Substitutions in a nanobody against a Lactococcus HTH cro/C1-type protein

The target is an HTH cro/C1-type domain-containing protein from Lactococcus, or possibly one domain of it.

Target sequence: MTLTSERIRQSRKDKALTLQELAEMMKVNKSTIVKWENGTNVPRIQTIESLSQFLEVDKGYLLGTQNERRTMSLTEFVESIDENQLVYNYRHLSRENKVILKGITDLMLENQE

Starting nanobody: QVQLVESGGGSVQAGGSLRLSCAASGSTSSIYIYGWFRQAPGKEREGVAALDTSIGRTYYADSVKGRFTVSLDNAKNTVYLQMNSLKPEDTALYYCAALGRLRGRGGRRYYTSYWGQGTQVTVSA

Predicted structure:
């Protein structure tokens, strides 16, 4: 077990991806993912780049050159604040307006395809 | 392409104030969000403040609300971070960031981010 193999495994689990799902995304066999995650095979640098993209973690995190899973993005910072405010607003809505908001958001999601 | 250059960092005693500047150059018309981040030794980089120029909205981390103010001078393409009532916990390397909206092949929009090199702020007790 290497730090890289453990971080690949944990990052896959954090994304709620099965071994088969990650294998399909990476266009490899499931057994290849198993070997990366148990340390039997060491992924090449190009493979680490693809893993970092699909697992949404920094290459340096997977390689063990940094402890941070991912550098916070400007988008993530702004979105987290908006999401917290939306949750706060929802909790303070009337029962009637909560029903309306849920219906509107369901329709918006269905139509934005 | 956009370049961001921070300035205004330094050392100050607790309770003091500093104003950071971030001069943006290049294709700055594509930028619609400016932000400030910081990273203290041994800690993860965290967001501090942001300004969405498309809707005129400002954003602040809870730890800095009421003490820090982000603003933009459009004529100078310079974003500022006014830091008041500074605490030792505010000691960090402060980074300017920007998010640009660009047009690619076929007119599709895509987004890219730009980062400055950082300016050090040290707050002594």
């Amino acid at each position: 077990m290497t730090l890289t193999s453990e971080r690949i495994r944990q990052s896959r689990k954090d994304k709620a991806l099965t071994l088969q799902e990650l294998a399909e995304m990476m266009k490899v066999n499931k057994s290849t993912i198993v070997k990366w995650e148990n340390g039997t095979n060491v992924p090449r640098i190009q493979t680490i780049e693809s893993l970092s993209q699909f697992l949404e973690v920094d290459k340096g995190y997977l390689l063990g050159t940094q402890n941070e899973r991912r550098t916070m993005s400007l988008t993530e910072f702004v979105e987290s604040i908006d999401e917290n405010q939306l949750v706060y607003n929802y909790r303070h809505l009337s029962r009637e307006n909560k029903v309306i908001l849920k219906g509107i958001t369901d329709l918006m999601l269905e139509n934005q395809e | 392409q956009v370049q961001l250059v921070e300035s205004g960092g330094g050392s100050v005693q607790a309770g003091g104030s500093l104003r950071l500047s971030c001069a943006a150059s290049g294709s700055t018309s594509s930028i619609y969000i400016y932000g400030w981040f910081r990273q203290a030794p041994g800690k993860e980089r965290e967001g501090v403040a942001a300004l969405d120029t498309s809707i005129g909205r400002t954003y602040y981390a809870d730890s800095v609300k009421g003490r820090f103010t982000v603003s933009l001078d459009n004529a100078k393409n310079t974003v500022y971070l006014q830091m008041n009532s500074l605490k030792p916990e505010d000691t960090a390397l402060y980074y300017c960031a920007a998010l640009g909206r660009l047009r690619g092949r076929g007119g599709r929009r895509y987004y890219t981010s730009y980062w400055g090199q950082g300016t050090q702020v040290t707050v002594s007790a």

The starting site runs from target Thr71 to Asp82, a short loop and a largely hydrophobic helix face. Nanobody Ile33, Phe37, Arg45, Ala50 and Tyr59 pack against it, while Arg57 and Tyr59 make polar contacts with target Asp82. Numbering is sequential along each chain, not by an antibody scheme.

All structures and binding effects described here are computed, not measured. Each mutant is made from, and compared with, the template, meaning the best nanobody so far.

1. Ala98 in CDR3 only grazes target Leu74. What does p.Ala98Phe do? Prediction: Computed binding is about the same. The ring also just grazes that leucine, so its bulk adds little packing.

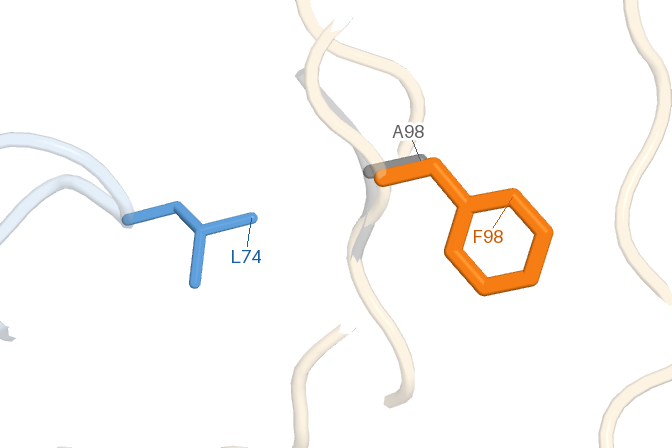
Substitution p.Ala98Phe near target Leu74, with the old side chain gray, the new one orange and target residues blue. Dashes in these pictures mark polar contacts in a single prediction; the text goes by what most predictions agree on, which may be fewer bonds.

2. Ile33 in CDR1 packs against target Leu74 and Val78, and Arg57 in CDR2 forms a salt bridge with target Asp82. How does p.Ile33Ala with p.Arg57Lys fare? Prediction: The calculation strongly disfavors the pair and finds no reliable pose. Lysine keeps the charge, so lost hydrophobic packing at position 33 is the likelier cause, though it is not isolated.

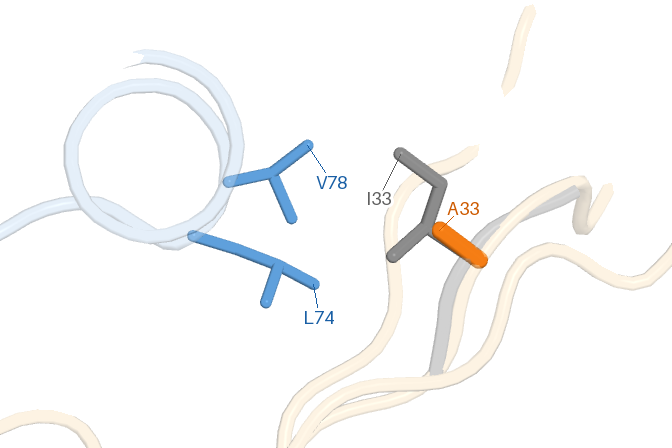
Substitution p.Ile33Ala with target Leu74 and Val78.

3. Tyr34 in CDR1 lightly brushes target Leu74. What follows from p.Tyr34Arg? Prediction: Computed binding hardly moves. Arginine makes the same marginal contact, although nanobody Arg45 stops packing on target Thr71.

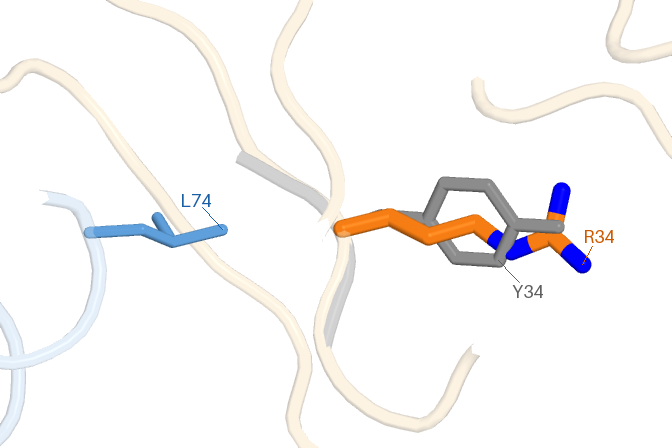
Substitution p.Tyr34Arg near target Leu74.

4. Arg57 pairs with the carboxylate of target Asp82. What is the effect of p.Arg57Phe? Prediction: Computed binding goes down, and the pose becomes uncertain. An uncharged ring cannot form the salt bridge, which probably explains the loss.

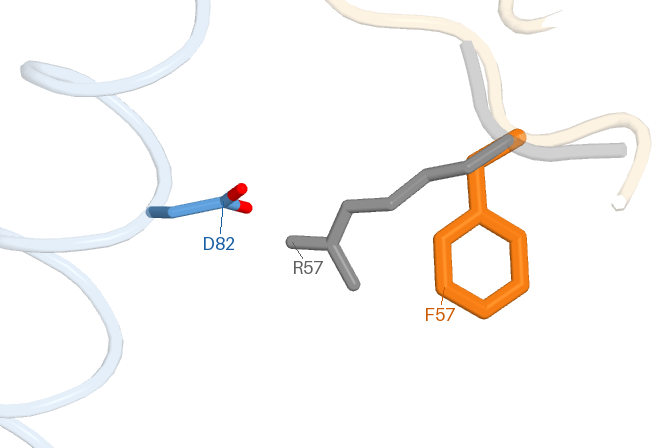
Substitution p.Arg57Phe with target Asp82.

5. In CDR2, Ala50 rests on target Phe77, while Tyr59 packs on target Val78, Ile81 and Asp82 and hydrogen-bonds to the last. What about p.Ala50Phe plus p.Tyr59Ser? Prediction: This mutant is disfavored by the calculation and has no dependable pose. Crowding at position 50, loss of the ring at 59, or both could be responsible.

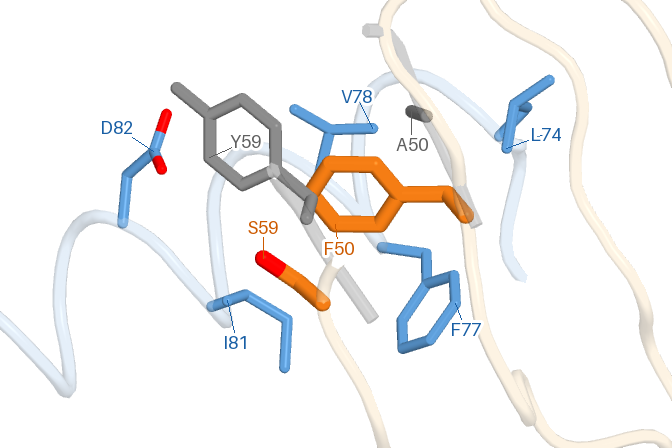
Substitutions p.Ala50Phe and p.Tyr59Ser with target Leu74, Phe77, Val78, Ile81 and Asp82.

6. How does p.Arg57Ser, at the salt bridge to target Asp82, compare? Prediction: Computed binding falls, with no settled pose. Serine is polar but short and neutral, suggesting that polarity alone cannot replace a long, positive side chain.

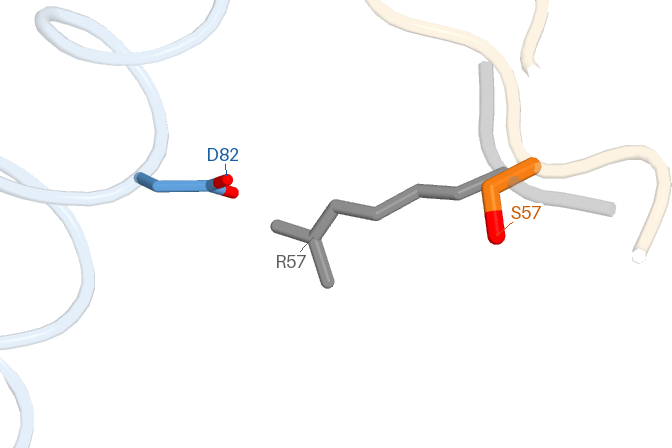
Substitution p.Arg57Ser with target Asp82.

7. Tyr34 and Gly35 in CDR1 each make slight contact with target Leu74. What happens with p.Tyr34Lys and p.Gly35Arg? Prediction: The calculation disfavors them and cannot place the nanobody reliably. Since position 34 tolerates arginine, suspicion falls on the bulky, charged replacement for glycine.

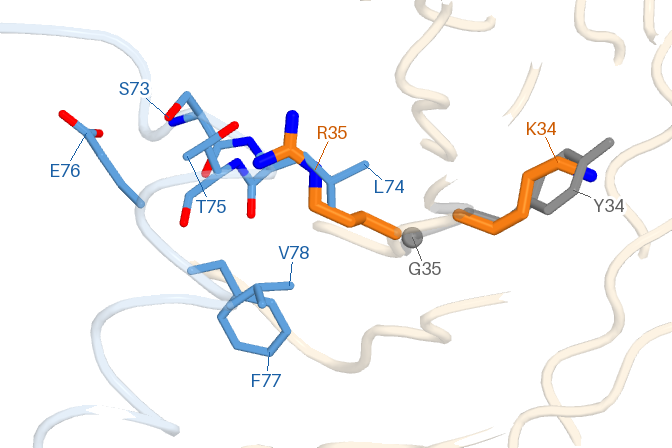
Substitutions p.Tyr34Lys and p.Gly35Arg beside target Ser73 through Val78.

8. In CDR3, Leu99 grazes target Leu74 and Thr75, and Tyr111 has no persistent contact. What do p.Leu99Gln and p.Tyr111Glu do together? Prediction: Computed binding goes up, and this mutant becomes the template. Gln99 packs on target Thr75 and Glu111 brushes it, while nanobody Arg45 loses its packing on target Thr71. Polar side chains may suit the threonine's surroundings, but neither substitution can be credited alone.

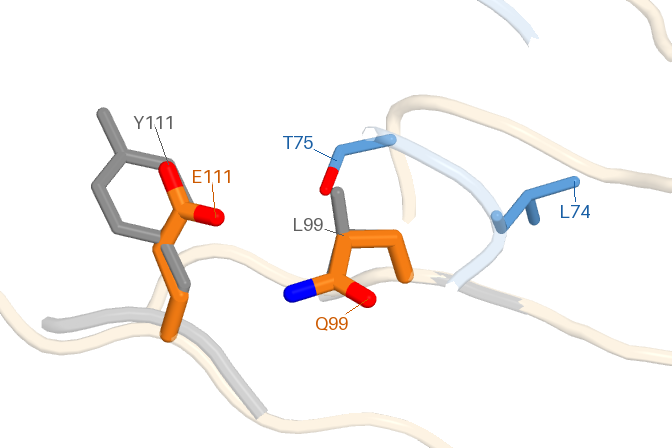
Substitutions p.Leu99Gln and p.Tyr111Glu with target Leu74 and Thr75.

9. Gly35 skims target Leu74, and Gln99 lies against target Thr75. How does p.Gly35Asp with p.Gln99Thr fare? Prediction: Computed binding drops sharply, leaving no trustworthy pose. A carboxylate beside the hydrophobic helix face may be costly, and threonine may lack glutamine's reach.

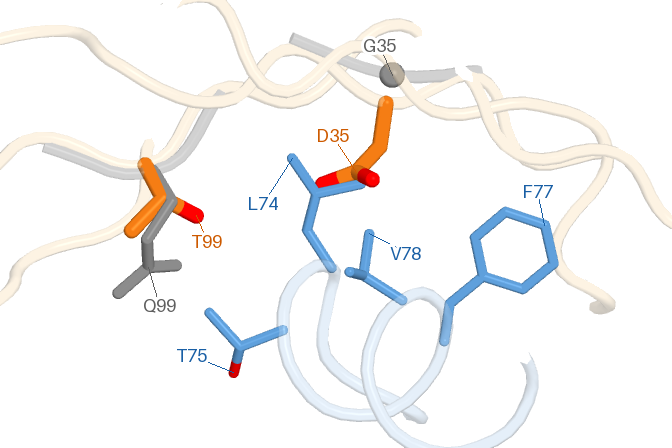
Substitutions p.Gly35Asp and p.Gln99Thr with target Leu74, Thr75, Phe77 and Val78.

10. What does p.Gly35Leu do on its own, where glycine just meets target Leu74? Prediction: It is disfavored by the calculation. The nanobody adopts a different pose, with Leu35 against target Ile81. Every replacement tried here adds bulk, so the original pose probably lacks room for it.

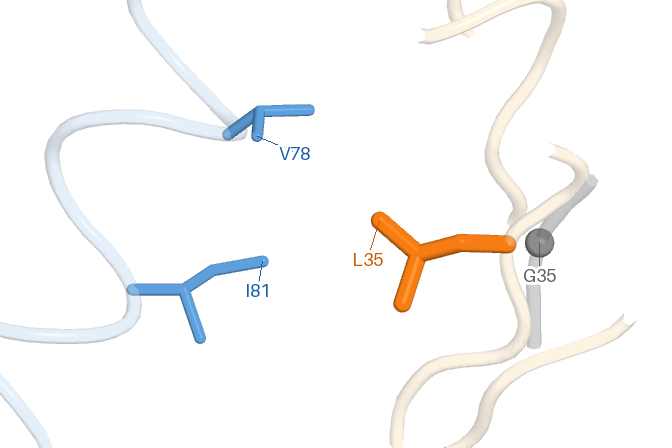
Substitution p.Gly35Leu with target Val78 and Ile81.

11. Tyr59 covers target Val78, Ile81 and Asp82, whereas Ala97 in CDR3 scarcely meets target Leu74. What comes of p.Tyr59Val with p.Ala97Tyr? Prediction: Computed binding goes far down, and no convincing pose emerges. Valine lacks tyrosine's ring and hydrogen-bonding hydroxyl, and Tyr97 may crowd the interface; their shares are unknown.

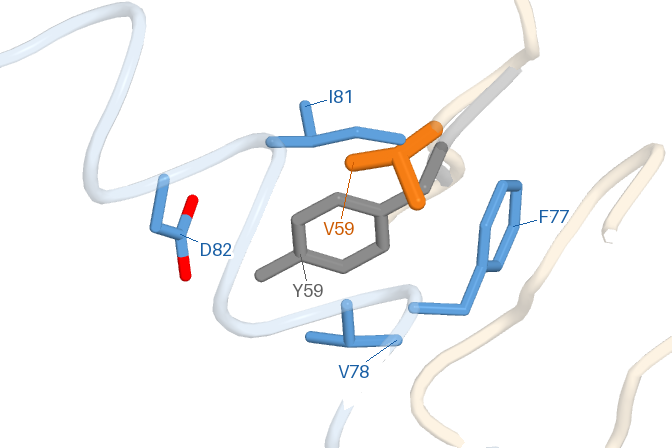
Substitution p.Tyr59Val with target Phe77, Val78, Ile81 and Asp82.

12. Ala50 packs on target Phe77. What is the effect of p.Ala50Val? Prediction: Computed binding goes down. Val50 reaches target Val78 as well, and nanobody Arg45 and Ala97 gain packing on target Thr71 and Leu74, respectively, but Gln99 loses target Thr75. The larger side chain may disturb a close fit, so added contact need not help.

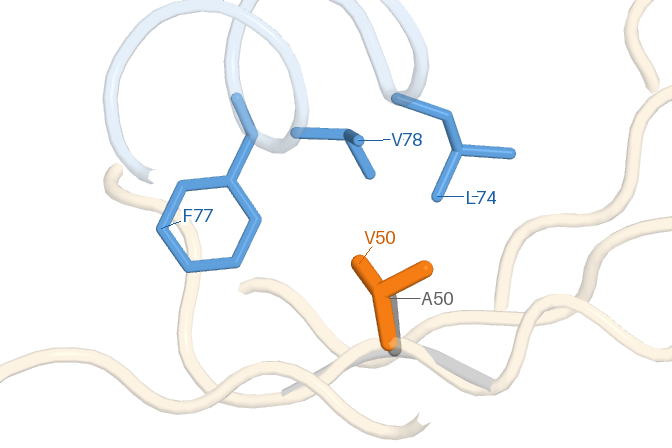
Substitution p.Ala50Val with target Leu74, Phe77 and Val78.

13. Ala98 makes only glancing contact with target Leu74. What about p.Ala98Gln? Prediction: The calculation shows no real preference, and the template stays. Gln98 remains marginal, like phenylalanine before it, although nanobody Gln99 now packs on target Leu74 and nanobody Trp115 on target Thr71.

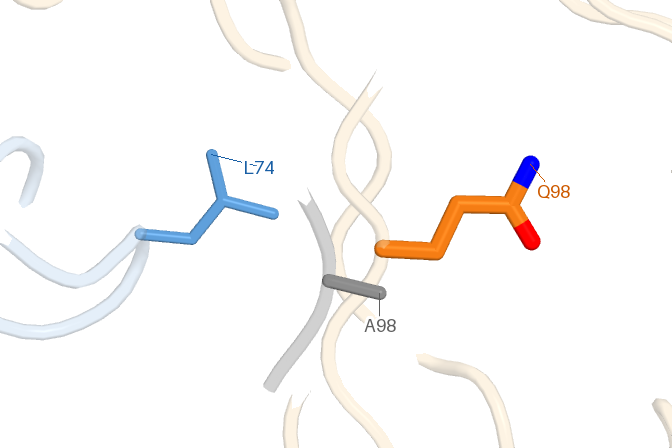
Substitution p.Ala98Gln near target Leu74.

14. Arg57 bridges to target Asp82, and Gln99 packs on target Thr75. How does p.Arg57Lys with p.Gln99Leu compare? Prediction: Computed binding is essentially level. Lys57 keeps the salt bridge, while Leu99 only grazes target Leu74 and Thr75. This suggests that either positive residue serves at 57, that glutamine is dispensable at 99, and that p.Ile33Ala drives the loss in mutant 2.

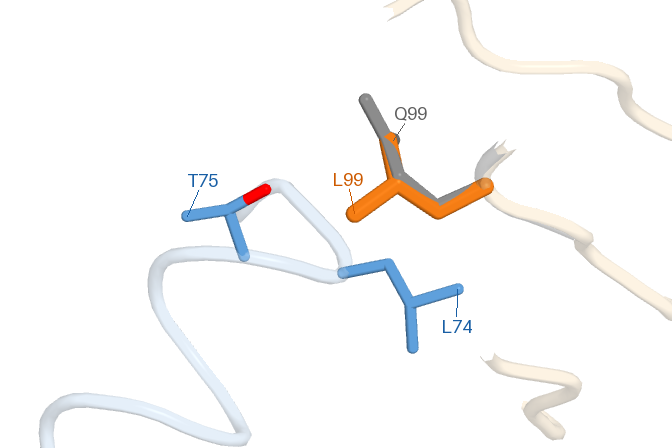
Substitution p.Gln99Leu with target Leu74 and Thr75.

15. Tyr34 sits at the fringe of target Leu74. What does p.Tyr34Asp do? Prediction: Computed binding changes little. Asp34 stays peripheral, and nanobody Trp115 picks up packing on target Thr71. Position 34 appears to accept either charge.

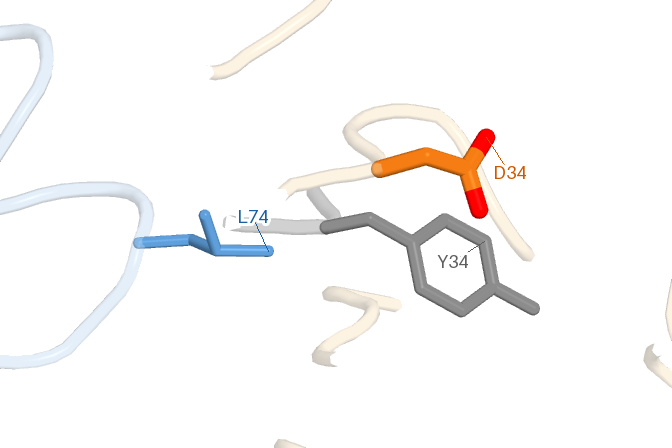
Substitution p.Tyr34Asp near target Leu74.

16. Thr112 in CDR3 has no lasting contact with the target. What follows from p.Thr112Ala? Prediction: The calculation favors it, making this mutant the template. Ala112 and nanobody Leu102 now pack on target Phe54. Nanobody Arg108 hydrogen-bonds to the backbone of target Ala16, and nanobody Tyr110 packs on target Glu21. The small, nonpolar side chain probably lets CDR3 settle onto a second patch.

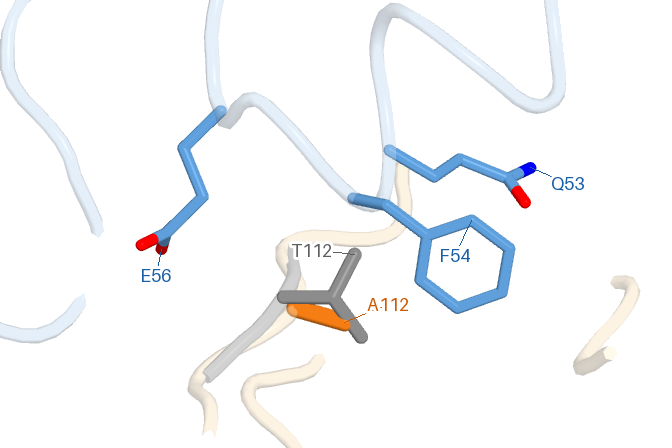
Substitution p.Thr112Ala with target Gln53, Phe54 and Glu56.

17. Arg105 in CDR3 now packs on target Glu24 and forms a salt bridge with it. How does p.Arg105Tyr fare? Prediction: Computed binding declines. Tyr105 finds no stable contact and the pose shifts, parting nanobody Gln99, Leu102 and Arg108 from target Glu56, Phe54 and Ala16, respectively. The arginine seems to help hold the loop in place.

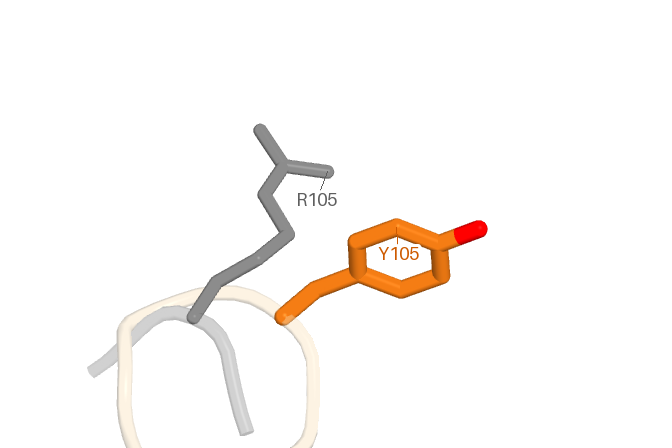
Substitution p.Arg105Tyr, with no target residue close enough to be drawn.

18. Glu111 hydrogen-bonds through its backbone to target Lys15. What happens with p.Glu111Arg? Prediction: The calculation rates it about equal to the template, which stays. Arg111 keeps that bond and gains a salt bridge with target Glu56, but sits near the like charge of target Lys15, so the effects may cancel. Nanobody Gln99 trades packing on target Thr75 for a hydrogen bond.

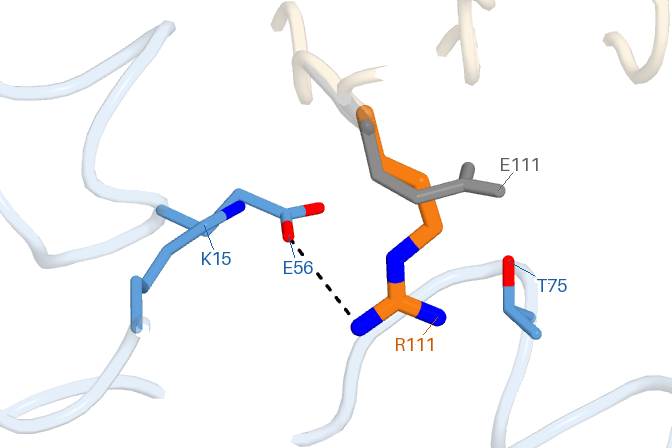
Substitution p.Glu111Arg with target Lys15, Glu56 and Thr75.

19. Leu102 in CDR3 lies against target Phe54. What is the effect of p.Leu102Trp? Prediction: Computed binding rises, and the substitution is kept. Trp102 spans target Met25 and Phe54, probably covering more hydrophobic surface. Nanobody Arg108 gains packing on target Glu21, and Tyr110 a hydrogen bond to target Glu24. These gains apparently outweigh the loss of the Arg105 salt bridge and the approach of nanobody Glu111 to the like-charged target Glu56.

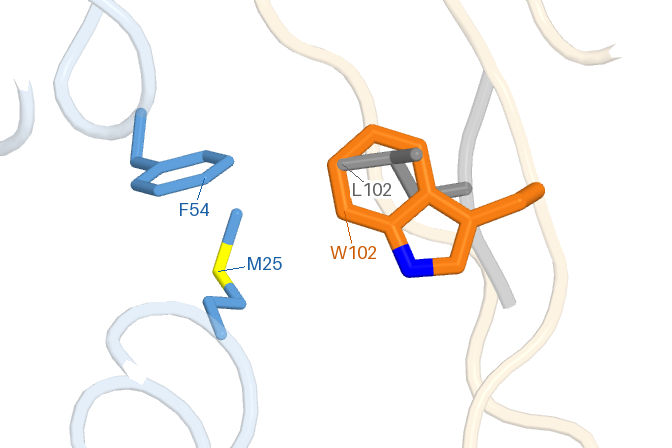
Substitution p.Leu102Trp with target Met25 and Phe54.

Mutant 19 is the best overall, carrying p.Leu99Gln, p.Leu102Trp, p.Tyr111Glu and p.Thr112Ala. The calculation favors it strongly over the starting nanobody and models its interface with confidence.

Final nanobody: QVQLVESGGGSVQAGGSLRLSCAASGSTSSIYIYGWFRQAPGKEREGVAALDTSIGRTYYADSVKGRFTVSLDNAKNTVYLQMNSLKPEDTALYYCAAQGRWRGRGGRRYEASYWGQGTQVTVSA

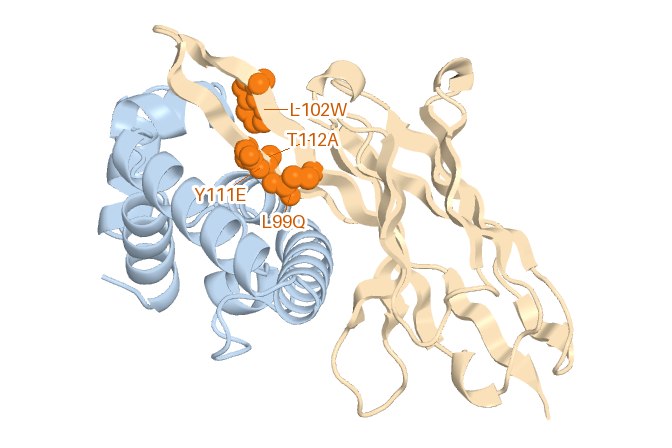
The final complex, with the target pale blue, the nanobody pale orange and side chains that differ from the start as orange spheres.

The predictions favor a binder that covers two patches. Against the target's Leu74 to Asp82 helix, they favor hydrophobic packing from nanobody Ile33, the ring and hydroxyl of Tyr59, and arginine or lysine at 57 for target Asp82. Nanobody Phe37, never varied, packs on target Met72 through Leu74.

At the patch around target Met25 and Phe54, they favor a large aromatic at nanobody position 102 and a small alanine at 112. Arginine is preferred to tyrosine at 105, near target Glu24, even though only its backbone bonds there in the final model. Nanobody Arg108 and Tyr110, also unvaried, engage target Glu21 and Glu24.

Positions 34 and 98 tolerate varied side chains without predicted gain, and 111 accepts either charge. The predictions argue against enlarging Gly35 or Ala50 and against removing the positive charge at 57; on the less direct evidence of paired substitutions, they also argue against shrinking Ile33 or Tyr59.